# A minibinder against a phage head closure protein

A phenylalanine on one of the target's helices met a leucine, a tryptophan and an isoleucine from the starting binder. It belonged to a phage head closure protein from Prevotellamassilia timonensis, and our sequence may be just one domain of that protein.

Target: MRAGPMTIKLKLMQPVTTTNRYGEAHTSYKHVRTIWAEQVKMSGSRQEQVAEHFASYAALFRIRSAHPVREHWQVEQLGGYLYNVEAVEPNTRRGLLTLICSRANP

Starting binder: DEEEEERQEPRIFIKALQIWIKQIMRDTDSEEVKRYARVVLRAIKERPSLSTIYRSLRRLIRLEEEHEQ

Folding the sequences together gives this model.
């Protein structure tokens, strides 16, 4: 395991829920800001097969904790995929958050 | 700080794998994949070790890939 520099750009997408005239809820997403992130990779020979399998629909991103992101937001990796944020794991001592993500609508 | 990060990273990966395995279970229409995903999730709860989890996951991944073919 290693921490790399923040070289990935993520668009932070905030969910906005509206209700149409028939009472149907509709969720859309608003682009709030674009930030730098690190993609966290599993390393090691056993982990590489698992990492390759999940790479098509899962990701871990590490960001500065000051950014406004929560569960149920989406993040879009520039040059990559759109992801749902499934969980946010803080590291308060380092001022970091780890985003556990899965690909949205693969 | 790095020692704390090294202790936290296996926990984060384990949590991530649990989330992603649950998503596989929700998304698949294969009862064999669902059944084995439940077995792997139970094993993770009983012994949350990355090496053990990765061994169990290889079979789950193979089952999922075979179903999609």
């Amino acid at each position: 395991m290693r921490a790399g520099p923040m070289t990935i750009k993520l668009k932070l997408m905030q969910p906005v829920t509206t209700t149409n005239r028939y009472g149907e809820a509709h969720t859309s997403y608003k682009h709030v800001r674009t930030i730098w992130a690190e993609q966290v990779k599993m390393s090691g020979s056993r982990q590489e097969q698992v990492a390759e399998h999940f790479a098509s629909y899962a990701a871990l991103f590490r960001i500065r904790s000051a950014h406004p992101v929560r569960e149920h937001w989406q993040v879009e990796q520039l040059g990559g995929y759109l992801y749902n944020v499934e969980a946010v794991e803080p590291n308060t001592r380092r001022g970091l958050l780890t985003l556990i993500c899965s690909r949205a609508n693969p | 700080d790095e020692e704390e990060e090294e202790r936290q990273e296996p926990r984060i990966f384990i949590k991530a794998l649990q989330i992603w395995i649950k998503q596989i279970m929700r998304d698949t229409d294969s009862e064999e994949v669902k059944r084995y995903a439940r077995v792997v999730l139970r094993a993770i709860k009983e012994r949350p070790s990355l090496s053990t989890i990765y061994r169990s996951l290889r079979r789950l991944i193979r089952l999922e890939e075979e179903h999609e073919q």

That phenylalanine was the target's F54. The 69-residue binder laid helix 1 across the neighbouring strands and helix 3 against the target's V50 and H53. Nothing here was measured: the structures were predicted, and each mutation's effect was inferred from the model's assessment of the interface.

Each candidate carried one binder mutation on the template, the best design so far, and replaced it only by coming out ahead.

## Helix 3 and the aromatic centre

We began with R58I, on helix 3, where the arginine only grazed the target's R46 and Q49. Predicted affinity was lower. Isoleucine brushed Q49 and V50, and the binder's Y54 lost its packing on target M42. This polar edge may have suited a long, polar side chain better.

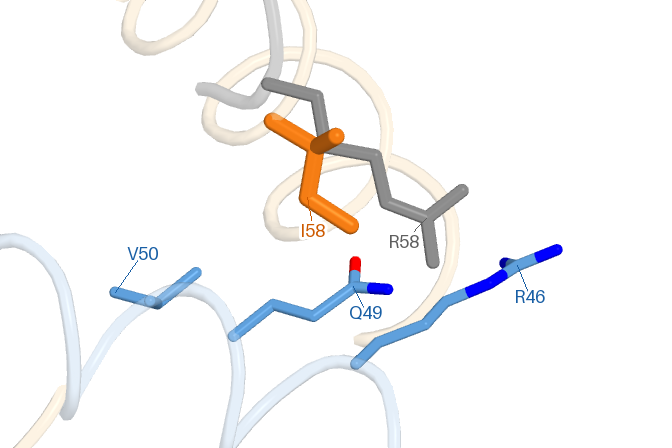
R58I beside target R46, Q49 and V50, with the old side chain gray, the new one orange and the target's residues blue. The close-ups each come from a single predicted structure, whose polar contacts are dashed; the text goes by what most predictions agree on, which may be fewer bonds.

W20F changed a helix 1 tryptophan that lay against target M42, F54, A58, A59, L60 and I100 and hydrogen-bonded to the backbone of C101. The candidate was less likely to bind, by the model. Phenylalanine sat instead against target H53, F54 and Y57, and the binder's Q23 lost its bond to S102. The smaller ring, lacking an NH, probably could not anchor the helix to the strands.

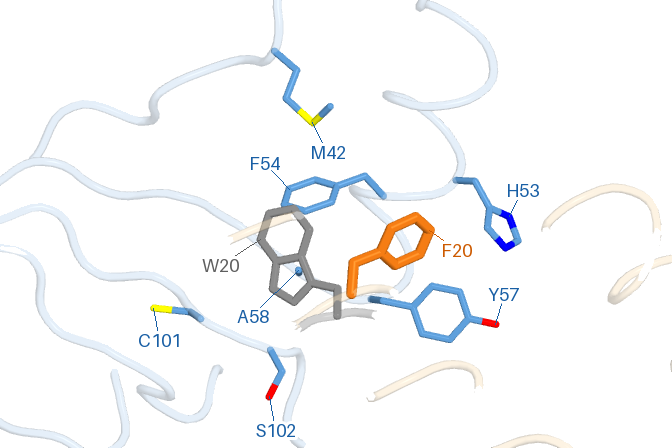
W20F among target residues including M42, F54, A58 and C101.

R58L returned to the arginine near target R46 and Q49. It came out behind in the prediction. Leucine did rest against Q49 and V50, although the binder's W20 lost M42. Closer hydrophobic contact apparently did not make up for the polar group.

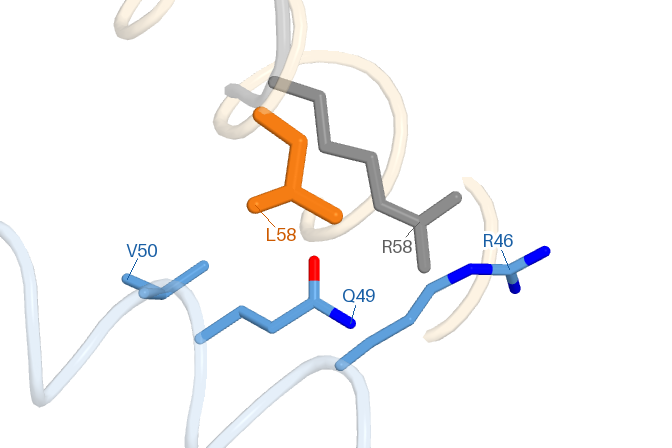
R58L with target R46, Q49 and V50.

F13W enlarged a helix 1 ring that touched target V40, M42 and L60. Predicted affinity was about the same, so the template stayed. Tryptophan kept those partners and reached K41, while the binder's Q23 gained a bond to E86 and W20 lost M42. The gains and the loss may have cancelled.

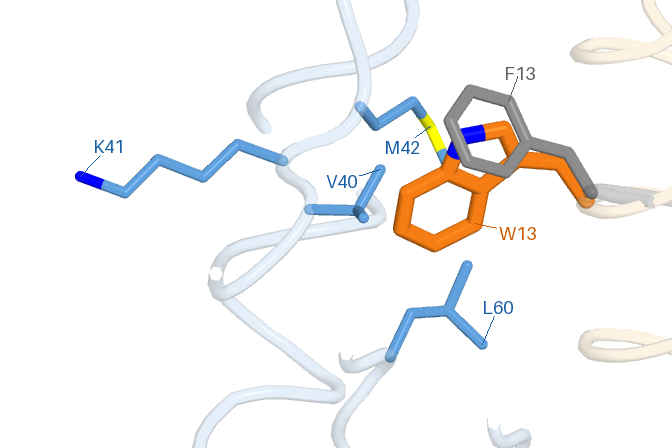
F13W with target V40, K41, M42 and L60.

## The polar margins

Near the end of helix 3, E64H replaced a glutamate hydrogen-bonded to the target's H53. This was a better predicted binder and became the template. Histidine both bonded to and lay against target H53 and Y57, suggesting that a polar ring suited this aromatic edge. Helix 1 adjusted too: I12 reached target I100, F13 traded V40 and L60 for Q47 and V50, and W20 left M42.

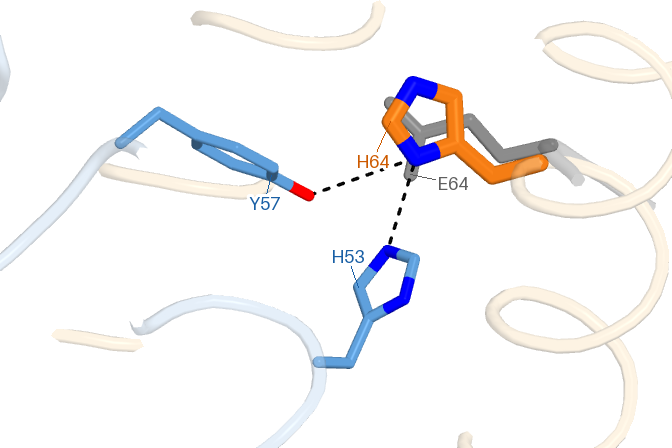
E64H beside target H53 and Y57.

Q23G removed a helix 1 side chain that now hydrogen-bonded to target E86 and S102. The result was far less likely to bind, by the model. Glycine made no lasting contact, the binder shifted, and its W20 came away from A58 and L60. Both the missing bonds and glycine's tendency to loosen helices could have contributed.

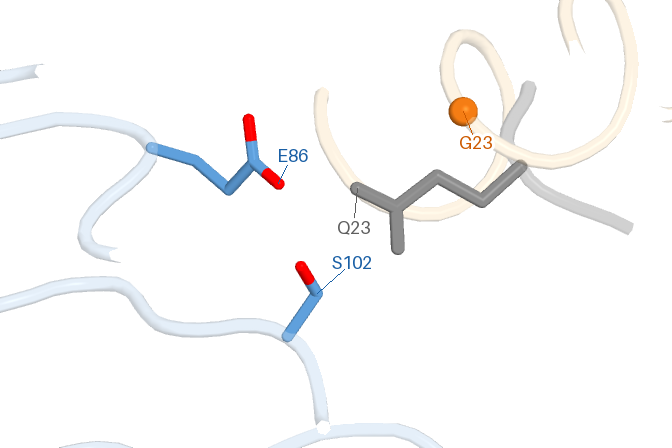
Q23G with target E86 and S102.

R58I was then made on the new template, where the arginine hydrogen-bonded to target Q49. Again it came out behind in the prediction. Isoleucine only skimmed V50 and H53, while the binder's I61 lost V50 and H64 lost H53. The polar side chain may have helped keep helix 3 seated.

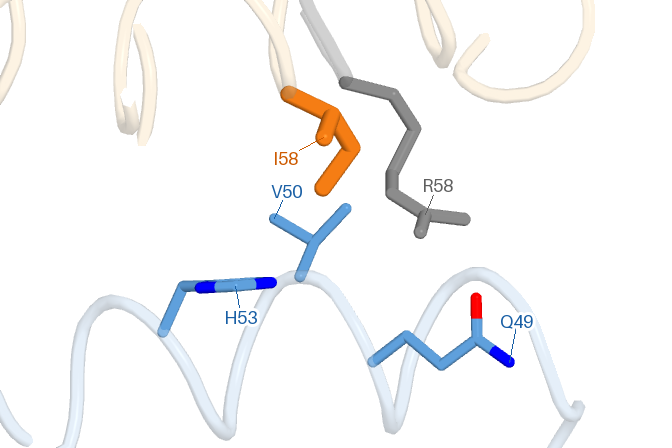
R58I with target Q49, V50 and H53.

Early in helix 1, E5N altered a glutamate that formed a salt bridge with target R94. The model found it about as likely to bind as the template. Asparagine still lay against R94, so the charge pair seemed dispensable.

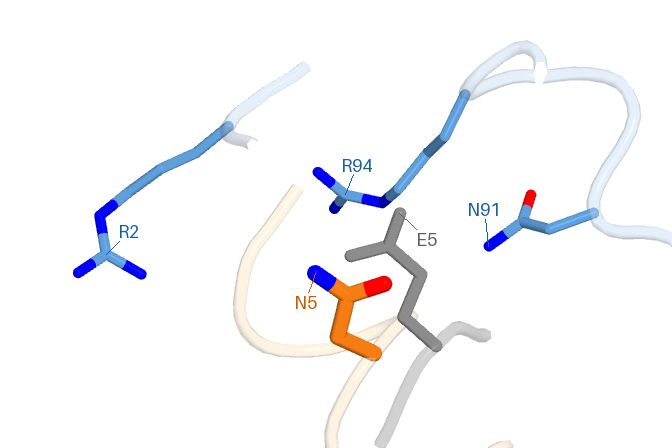
E5N near target R2, N91 and R94.

K15Y replaced a helix 1 lysine that leaned on target E89 and I100 and paired with E89's charge. It was a poorer predicted binder. Tyrosine covered A87, E89 and I100, but the salt bridge went, as did the contact between the binder's I12 and I100. Lysine probably fitted because it offered both a hydrocarbon stem and a positive tip.

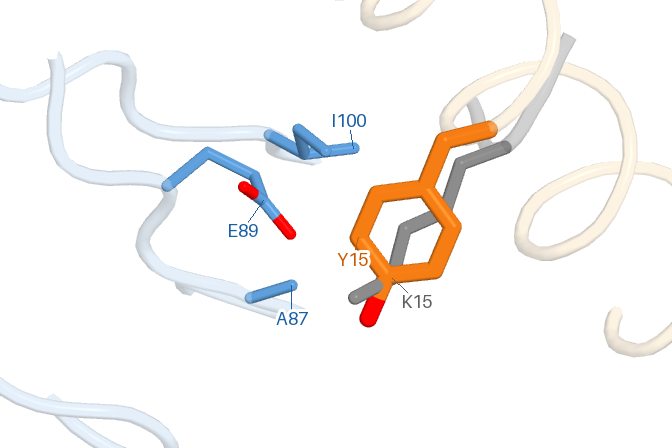
K15Y against target A87, E89 and I100.

## The V50 contact and the start of helix 1

L57Y put a ring on helix 3 where leucine had rested on target V50. Predicted affinity fell sharply. Tyrosine touched the target's V50 and F54, but the binder's F13 lost Q47 and V50, and L17 lost V50. The larger side chain seemed to crowd the spot where the two binder helices met the target.

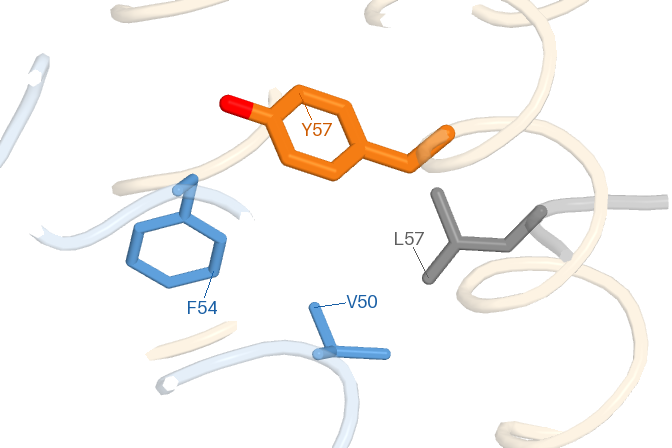
Binder L57Y with target V50 and F54.

E9Q neutralised a helix 1 glutamate that had a salt bridge to target R62. The prediction put it level with the template. Glutamine made only glancing contact with V40, M42 and R62, but the binder's E5 took up a salt bridge to R62, perhaps compensating.

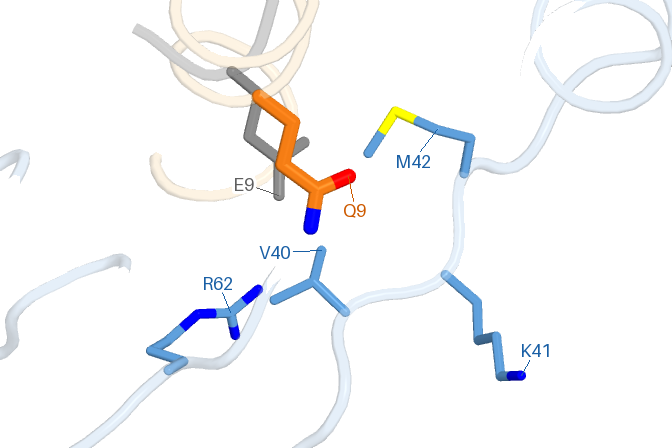
E9Q near target V40, K41, M42 and R62.

L57V shortened the leucine resting on target V50. This candidate was less likely to bind, by the model. Valine hardly reached the target's V50 and F54; the binder's L50 lost R46 and Q47, and its Y54 lost a hydrogen bond to Q49. Taken with the tyrosine, this suggested a space sized for leucine.

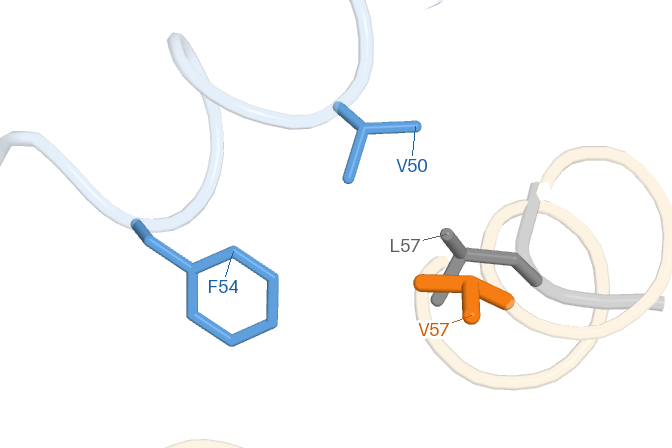
Binder L57V with target V50 and F54.

E9W revisited the glutamate paired with target R62. It came out far behind in the prediction. Tryptophan settled on V40, K41 and M42, while the binder's I12 lost E89 and I100, and L17 lost V50. Since glutamine had been tolerated, bulk disturbing helix 1 was a likelier cause than the missing charge.

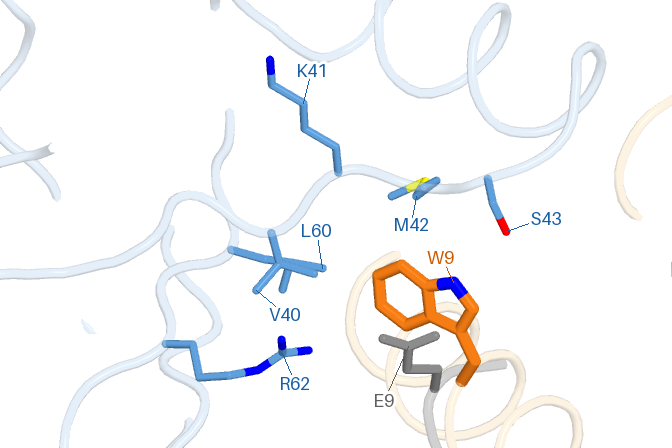
E9W with target V40, K41, M42 and R62.

## The R46 patch and the far end of helix 1

On helix 3, L50F replaced a leucine lying against target R46 and Q47. Predicted affinity was higher, and this candidate became the template. Phenylalanine kept both partners and added the target's V50, which the binder's L17 gave up. A flat ring plausibly covered the arginine and glutamine stems more fully while reaching the valine.

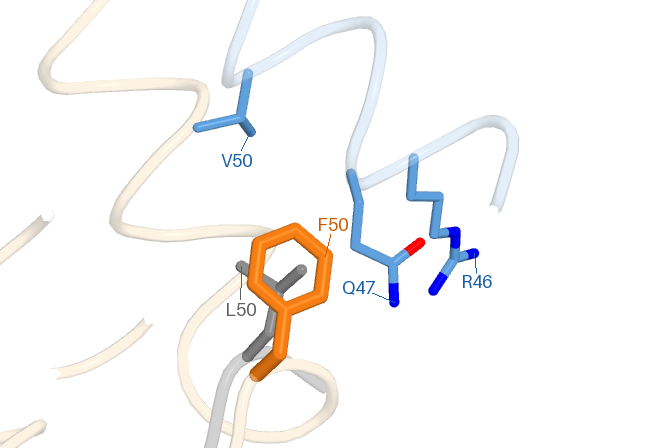
Binder L50F against target R46, Q47 and V50.

Y54F took the hydroxyl off a helix 3 tyrosine that sat on target R46 and V50 and hydrogen-bonded to Q49. Predicted affinity was essentially unchanged, and tyrosine stayed. The ring still touched R46 and V50, so the hydrogen bond appeared to add little.

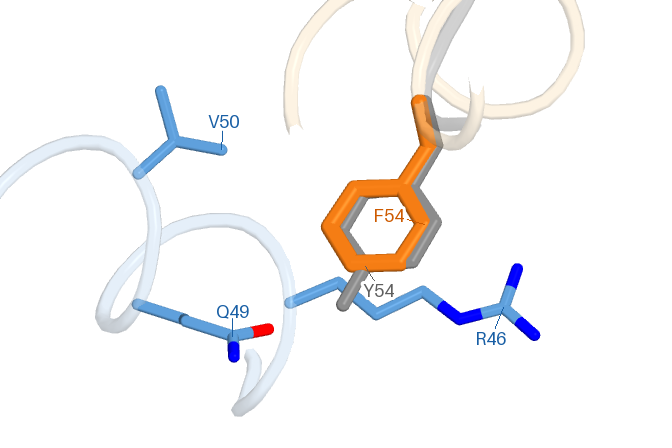
Binder Y54F with target R46, Q49 and V50.

D27H changed a helix 1 aspartate with no persistent target contact. It was neither a better nor a poorer predicted binder. Histidine also stayed clear of the target, which probably explained the tie, although the binder's Q23 gained a bond to E86.

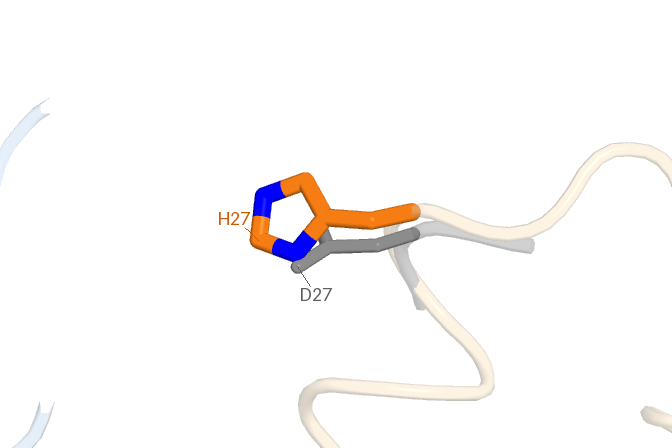
D27H, with no target residue close enough to be drawn.

## The whole interface

The best design carried L50F/E64H. It came out ahead of the start in the prediction, and its interface was modelled with confidence.

Final binder: DEEEEERQEPRIFIKALQIWIKQIMRDTDSEEVKRYARVVLRAIKERPSFSTIYRSLRRLIRLHEEHEQ

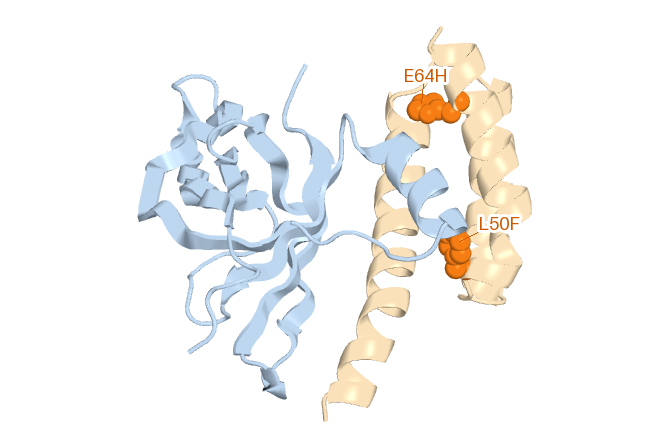
The final complex, with the target pale blue, the binder pale orange and the L50F/E64H side chains as orange spheres.

On helix 1, the predictions favored tryptophan at 20, spanning target F54, L60 and I100 and bonding to the C101 backbone. They also favored glutamine at 23 for target S102 and lysine at 15 for E89. The binder's I12, A16 and I19 covered I100 as well, but were never varied.

On helix 3, they favored phenylalanine at 50 over target R46, Q47 and V50, leucine at 57 on V50, arginine at 58 beside Q49, and histidine at 64 against H53. Either tyrosine or phenylalanine served at 54, and the charges at 5 and 9 could each be given up singly.

The changes to avoid, by the model, were above all glycine at 23, tyrosine at 57 and tryptophan at 9. Smaller side chains at 20 or 57, aliphatic ones at 58 and tyrosine at 15 also lowered predicted affinity. This target seemed to reward rings that extended a contact while keeping their neighbours largely seated.